A tyrosine stood out at the binding site, its aromatic ring set in a helical surface rich in leucine and isoleucine and dotted with arginines. This surface belonged to a PhoU domain-containing protein from Vulcanisaeta, the target of a 77-residue minibinder. All structures and shifts in binding described here were predicted by computation, and none was measured.

Target sequence (possibly a single domain): MCCKLSELSIVESIIDLGLNSADILREAAMAFINGDVEDAMEVLDRRVTMRSKSLEVIKSIYGSSLHVDVGGRLMMIVESIRRISEYSYDIAEITLDTYG

Starting binder sequence: MNEESEEEEEEEEEAASELKRALKRQRDEVKDIIEQIQKSPGKSSKSYDRVRKILKKAKDQPVDISSLMQEFVSADL

Predicted complex (target, then binder):
Amino acid sequence: MCCKLSELSIVESIIDLGLNSADILREAAMAFINGDVEDAMEVLDRRVTMRSKSLEVIKSIYGSSLHVDVGGRLMMIVESIRRISEYSYDIAEITLDTYG
Amino acid sequence: MNEESEEEEEEEEEAASELKRALKRQRDEVKDIIEQIQKSPGKSSKSYDRVRKILKKAKDQPVDISSLMQEFVSADL
């Protein structure tokens, strides 16, 4: 289908990152609420996959023919998403410290 | 002004709108999580305070999303 700009694939990738970061955050928060050390460990295990997906999106932005201003704005959105995943890992670590 | 690229501008506006909706859903999700923690009988323990502070930072992350999206949509540059 085709709403096709080269940017559309990048935007879809960013949307996927955002949904993943929200899922990771919810899982981290619920692990903390439930005292579930195993779920907290699972959250931390997702760090590798999330970093890999984020790097692929960043490479896609740099490899695109986007104007530098547009690419920079997309990078800021990706950075905001990454911060949410980092907060999730912090919560998971607090869960391990509290209940582990 | 560039009528020949009107189709591309519409696709860019639709994509930006989709991204804006996804980021809003993420923000609403964080807000829901914060409410769930506040309802927990988890009390005011030190660990709960640390988690509440982190979630508040997460809630505030997309604070400039609207302006970023507006600039993305209006990128005449």
């Amino acid at each position: 289908m085709c709403c096709k700009l080269s940017e559309l694939s990048i935007v879809e990738s960013i949307i996927d990152l955002g949904l993943n970061s929200a899922d990771i955050l919810r899982e981290a928060a619920m692990a903390f609420i439930n005292g579930d050390v195993e779920d907290a460990m699972e959250v931390l295990d997702r760090r590798v996959t999330m970093r890999s997906k984020s790097l692929e999106v960043i490479k896609s932005i740099y490899g695109s023919s986007l104007h530098v201003d547009v690419g920079g704005r997309l990078m800021m959105i990706v950075e905001s998403i990454r911060r949410i995943s980092e907060y999730s890992y912090d919560i998971a670590e607090i869960t391990l410290d509290t209940y582990g | 002004m560039n009528e020949e690229s009107e189709e591309e501008e519409e696709e860019e506006e639709e994509a930006a709108s989709e991204l804006k909706r996804a980021l809003k859903r993420q923000r609403d999700e964080v807000k829901d999580i914060i409410e769930q923690i506040q309802k927990s009988p988890g009390k005011s323990s030190k660990s709960y305070d640390r988690v509440r502070k982190i979630l508040k930072k997460a809630k505030d992350q997309p604070v400039d999303i609207s302006s970023l999206m507006q600039e993305f949509v209006s990128a005449d540059l």

The binder lay against the target with two helices. The first ran past target I15, G18, L25 and I33, while the second crossed F32, I94, Y87 and R73. Each design altered the best sequence so far, called the working design, and was compared with it.

The first design, S47->K with A58->G, was predicted to weaken binding. In the second helix, binder S47 had rested against target F32 and hydrogen-bonded to T98, while A58 had grazed L25, I84 and Y87. The new complex could not be modelled reliably. Lysine may have crowded the serine's site, or glycine may have loosened the helix.

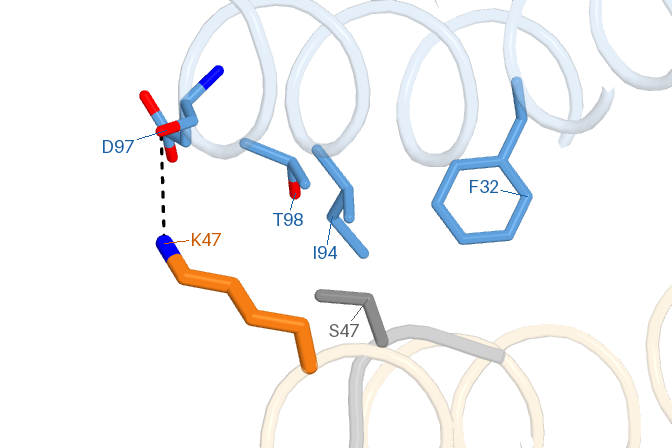
S47->K near target F32, I94 and T98, with the old side chain gray, the new one orange and target residues blue. Only one of the repeated predictions is pictured each time, with dashes for its possible hydrogen bonds; a bond that most other predictions lack is treated as absent in the text.

L19->I with E71->D left predicted binding about the same. Binder I19, in the first helix, added target V11 to the existing contact with I15. In the second helix, the shorter D71 still formed a salt bridge with target R73. Neither conservative change was kept.

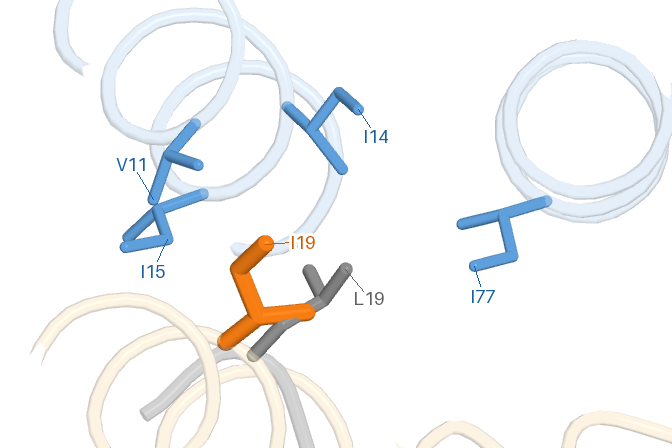
L19->I beside target V11, I14 and I15.

A15->L and P62->A together were predicted to strengthen binding greatly. Binder A15 had scarcely reached target L8 and V11, whereas leucine packed against both, plausibly burying more of this hydrophobic patch. A62 made only glancing contact, as proline had, but it restored a backbone amide and may have steadied the second helix. Their contributions could not be separated, and the pair entered the working design.

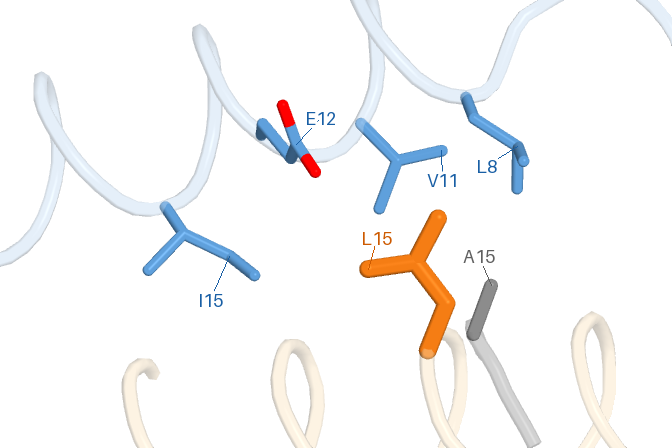
A15->L beside target L8, V11, E12 and I15.

Predicted binding weakened with V30->L and E71->V. Binder L30 lay against target L25 just as valine had, and V71 packed against target R73, which the glutamate now only brushed. Leucine may have fitted less well, or the acid may have been missed near the arginine, but the contacts did not settle this.

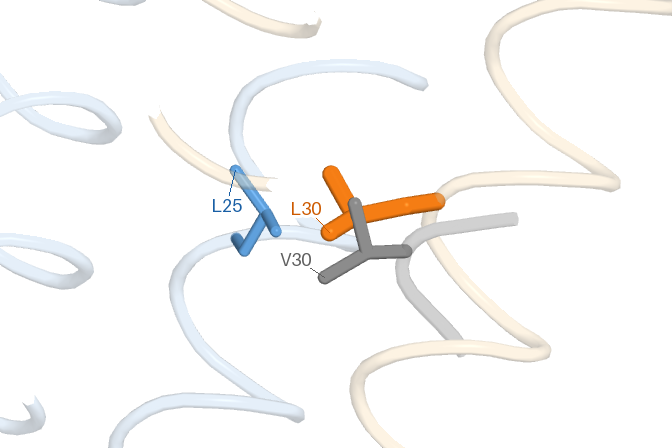
V30->L next to target L25.

The combination of R25->K and Q26->T, midway along the first helix, was predicted to weaken binding. Binder R25 had leaned on target L19, but lysine found no lasting partner. T26 packed on target A22 and lacked the glutamine's hydrogen bond to the G18 backbone. Either loss could have contributed.

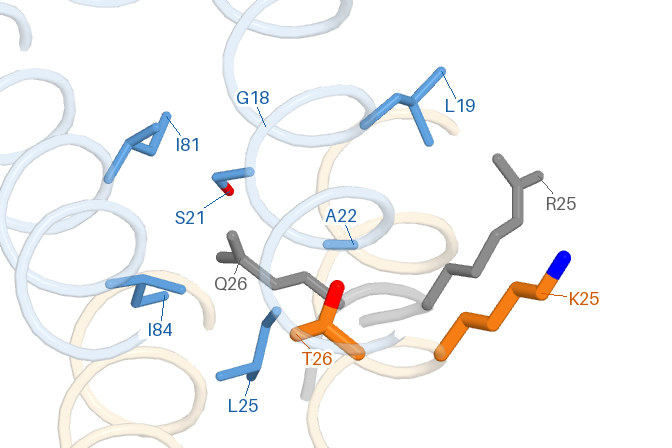
Q26->T and R25->K near target G18, L19 and A22.

With R25->M and V30->A, binding was predicted to weaken sharply. M25 lost the contact with target L19, and alanine appeared too short to reach target L25. The salt bridge between binder D32 and target R26 also disappeared, so the first helix seemed to lose its hold in several places.

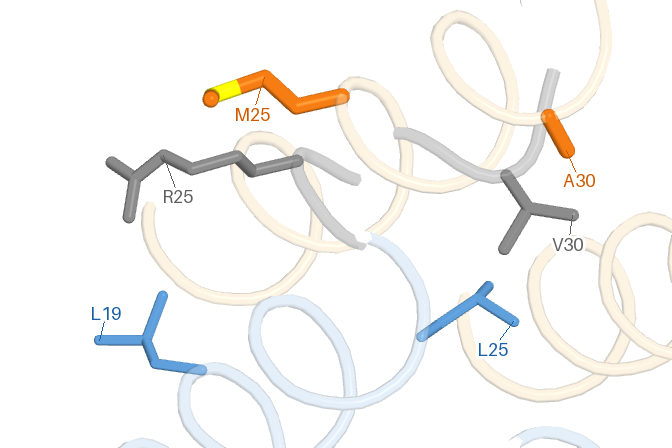
V30->A and R25->M near target L25 and L19.

E11->D with L19->Y gave weaker predicted binding. Binder position 11 had no persistent target contact in either form. L19 by now nestled among target V11, I14 and I15, whereas tyrosine retained only I15. The bulky ring may have displaced the helix, since the Q26 hydrogen bond and D32 salt bridge were lost too.

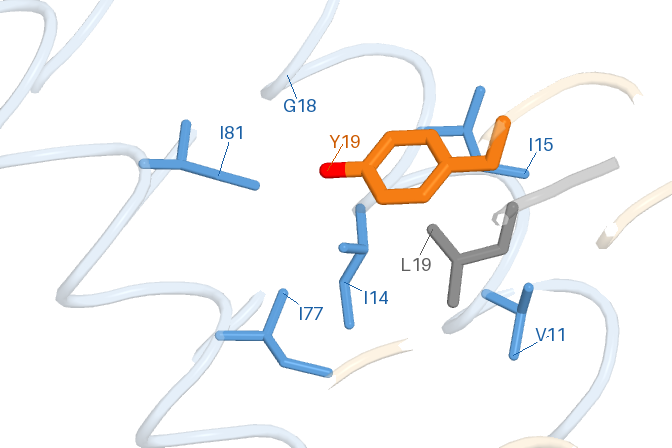
L19->Y among target V11, I14 and I15.

A22->S and V30->I made little difference to predicted binding. Binder S22 stayed against target I15, and I30 kept target L25 while extending to I84. Isoleucine shares valine's branching next to the backbone, which may explain why it was accommodated.

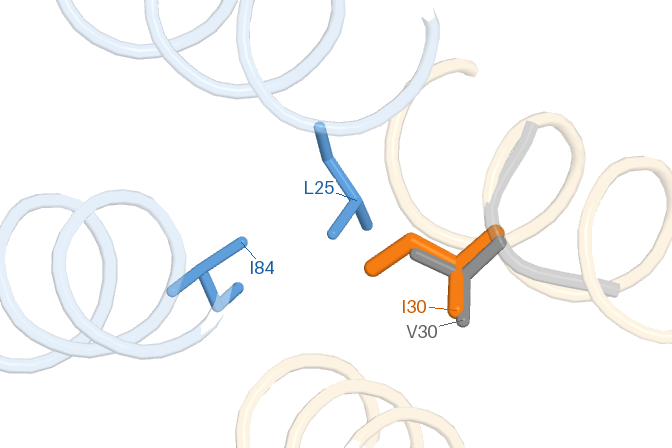
V30->I beside target L25 and I84.

For Q26->H with A62->L, predicted binding was essentially unchanged. Binder H26 preserved the hydrogen bond to the target G18 backbone and laid its ring against G18 and A22. Despite its greater size, L62 only skimmed target I84, as alanine had.

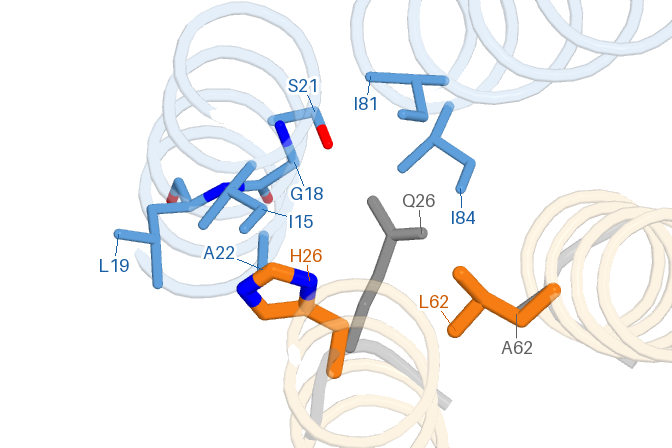
Q26->H and A62->L near target G18, A22 and I84.

The design carrying S40->L and R50->K was predicted to bind more weakly. In the binder's connecting loop, L40 made fuller contact with target I33 than serine had. In the second helix, K50 packed on target I94 like the arginine before it. These contacts did not account for the decline.

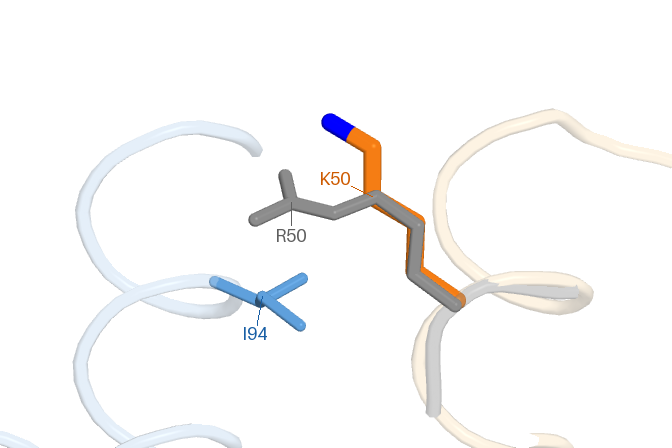
R50->K against target I94.

E8->Y with E71->D had no clear effect on predicted binding. Near the binder's N-terminus, E8 had brushed target M1, and tyrosine found no stable contact. D71 formed a hydrogen bond to target R73 involving the backbone.

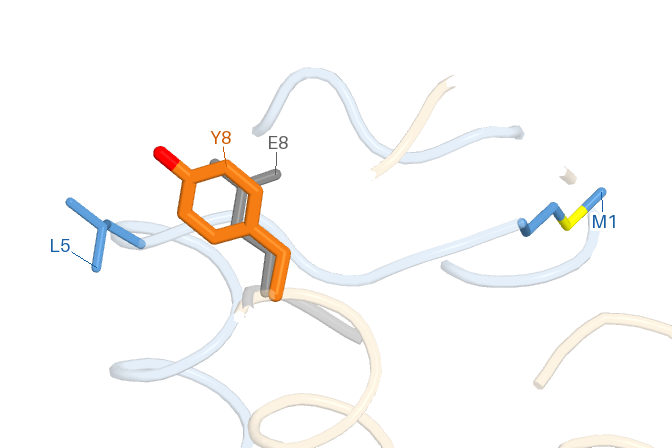
E8->Y near target M1 and L5.

Predicted binding held level with Q26->M and I37->L. Binder M26 traded the hydrogen bond for packing on target G18 and I81, suggesting that nonpolar contact could stand in for it. Toward the end of the first helix, L37 kept target I33 and also reached F32.

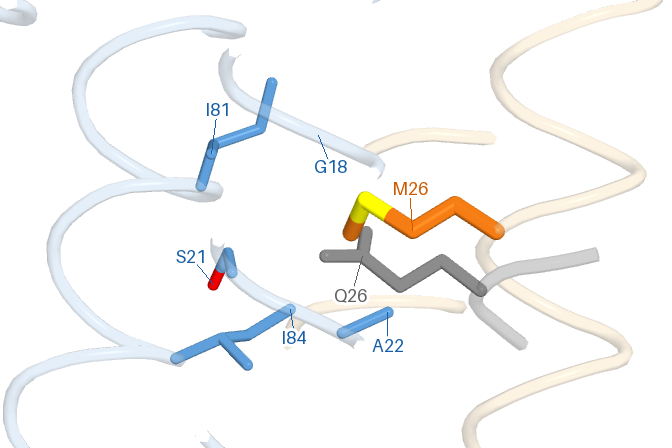
Q26->M near target G18, A22 and I81.

E8->L and I54->Y were predicted to leave binding much as it was. Binder L8 picked up target L5. Y54 retained the isoleucine's contacts with target Y87, D90 and I91 and added I94. There was apparently room for a ring here, although the wider contact brought no evident gain.

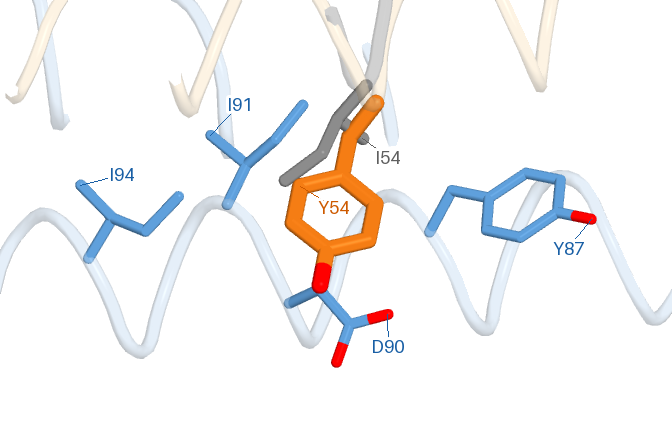
I54->Y against target Y87, D90, I91 and I94.

D32->Q together with D76->Q was predicted to weaken binding. Neutral Q32, in the binder's first helix, lost the salt bridge to target R26. In the binder's tail, D76 had lain against target K4, while glutamine merely grazed V70. Both changes removed an acid from beside a basic target residue, which likely reduced electrostatic attraction.

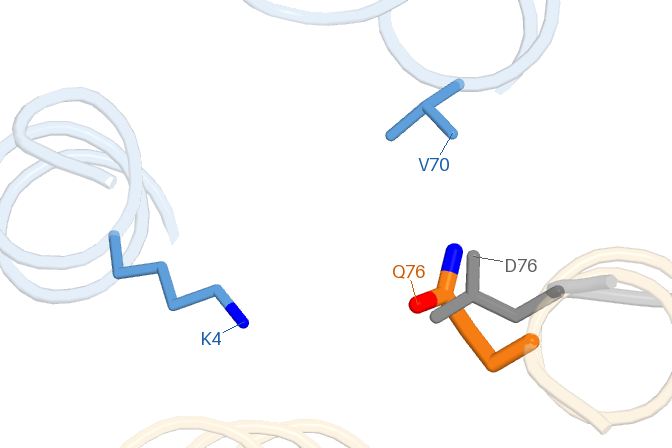
D76->Q near target K4 and V70.

L68->M with E71->G produced no appreciable shift in predicted binding. Binder M68 remained on target M76 and also touched I77. G71 hydrogen-bonded to target R73 through the backbone, suggesting that an acidic side chain was dispensable there.

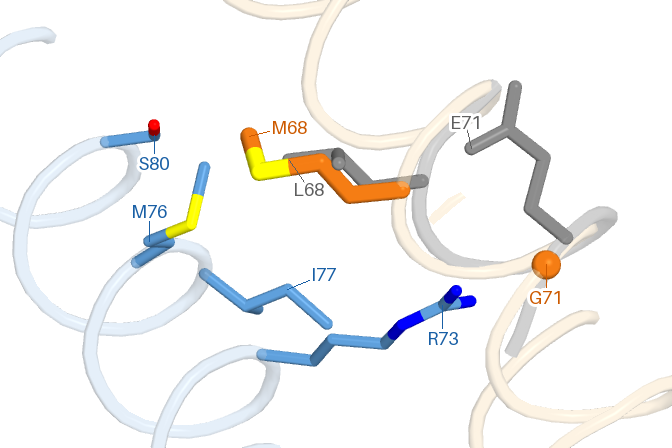
L68->M and E71->G near target R73, M76 and I77.

E18->K and Q26->T were predicted to strengthen binding. Binder K18 packed on target I15, which glutamate had hardly touched, presumably through its longer hydrocarbon stem. T26 both hydrogen-bonded to the target G18 backbone and sat against that glycine, whose lack of a side chain allows a close approach. The same threonine had missed this bond when paired with R25->K, so its value may have depended on its neighbours. Both changes joined the working design.

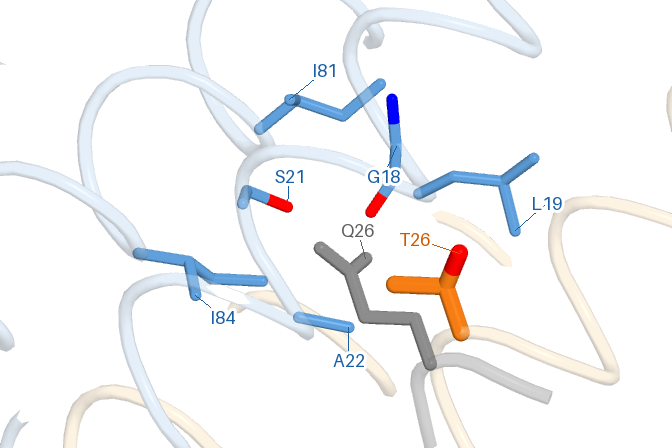
Q26->T beside target G18, S21 and A22.

A large drop in predicted binding followed K43->P with R50->K. Neither lysine nor proline at binder loop position 43 held a contact, and K50 still lay on target I94, so the contacts offered no explanation. Proline may have constrained the loop. R50->K had also appeared in an earlier weakened design, though never alone.

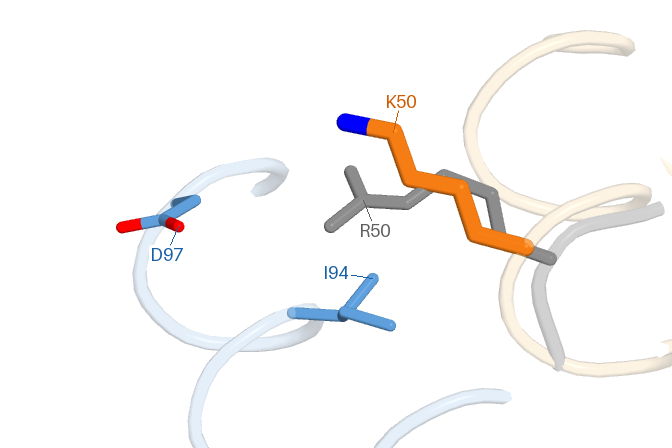
R50->K near target I94 and D97.

K43->P with Q61->E was predicted to weaken binding. Binder P43 now touched target Y99. In the second helix, E61 kept the hydrogen bond to target S80 and the packing on R83 and I84, and added a salt bridge to R83. Because these contacts looked favorable, the proline was a plausible cause, though an unproven one.

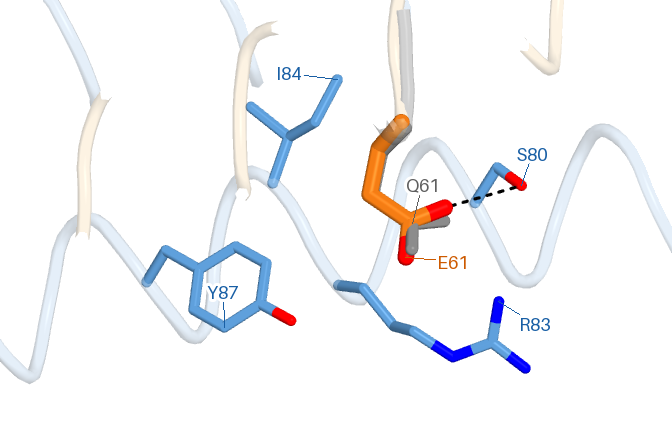
Q61->E among target S80, R83, I84 and Y87.

I37->V with Q61->D left predicted binding roughly unchanged. The smaller V37 held target I33 but lost A29. Binder D61 hydrogen-bonded to target S80 and Y87 and formed a salt bridge with R83, while the bridge between binder E71 and target R73 disappeared. Gains and losses may have cancelled.

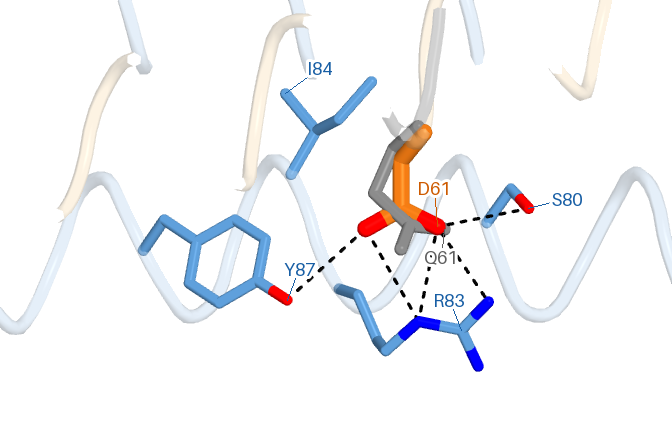
Q61->D among target S80, R83, I84 and Y87.

The best design overall carried A15->L, E18->K, Q26->T and P62->A. It was predicted to bind far more strongly than the starting binder, and its interface was modelled with confidence.

Final binder sequence: MNEESEEEEEEEEELASKLKRALKRTRDEVKDIIEQIQKSPGKSSKSYDRVRKILKKAKDQAVDISSLMQEFVSADL

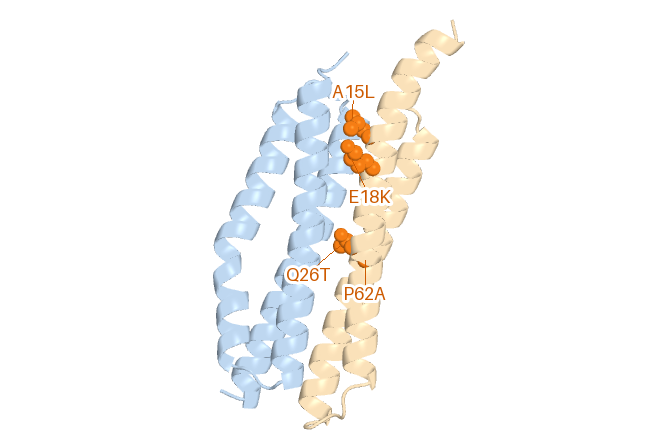
The final complex, with the target pale blue, the binder pale orange and the side chains that differ from the start shown as orange spheres.

Overall, the predictions favored aliphatic side chains along the binder's first helix: leucine at 15 against target L8, leucine or isoleucine at 19 near V11, and valine or isoleucine at 30 on L25. Threonine at 26, against target G18, did best alongside K18 and R25, although polar and nonpolar alternatives were tolerated.

The second helix favored alanine at 62 in combination with L15. It also supplied a hydrophobic face, with binder V51, I54 and L55 around target I91, and I65, L68, M69 and F72 along the stretch from V70 to I81. Most of these positions were never varied. Polar contacts came from binder S47 at target T98 and from glutamine or aspartate at 61 beside S80.

The predictions favored retaining binder R25, R50 and the acids at 32 and 76. They argued against tyrosine at 19, alanine or leucine at 30, proline at 43, and lysine at 47 combined with glycine at 58, although each was tested only as part of a pair. Extra contacts alone often failed to improve predicted binding.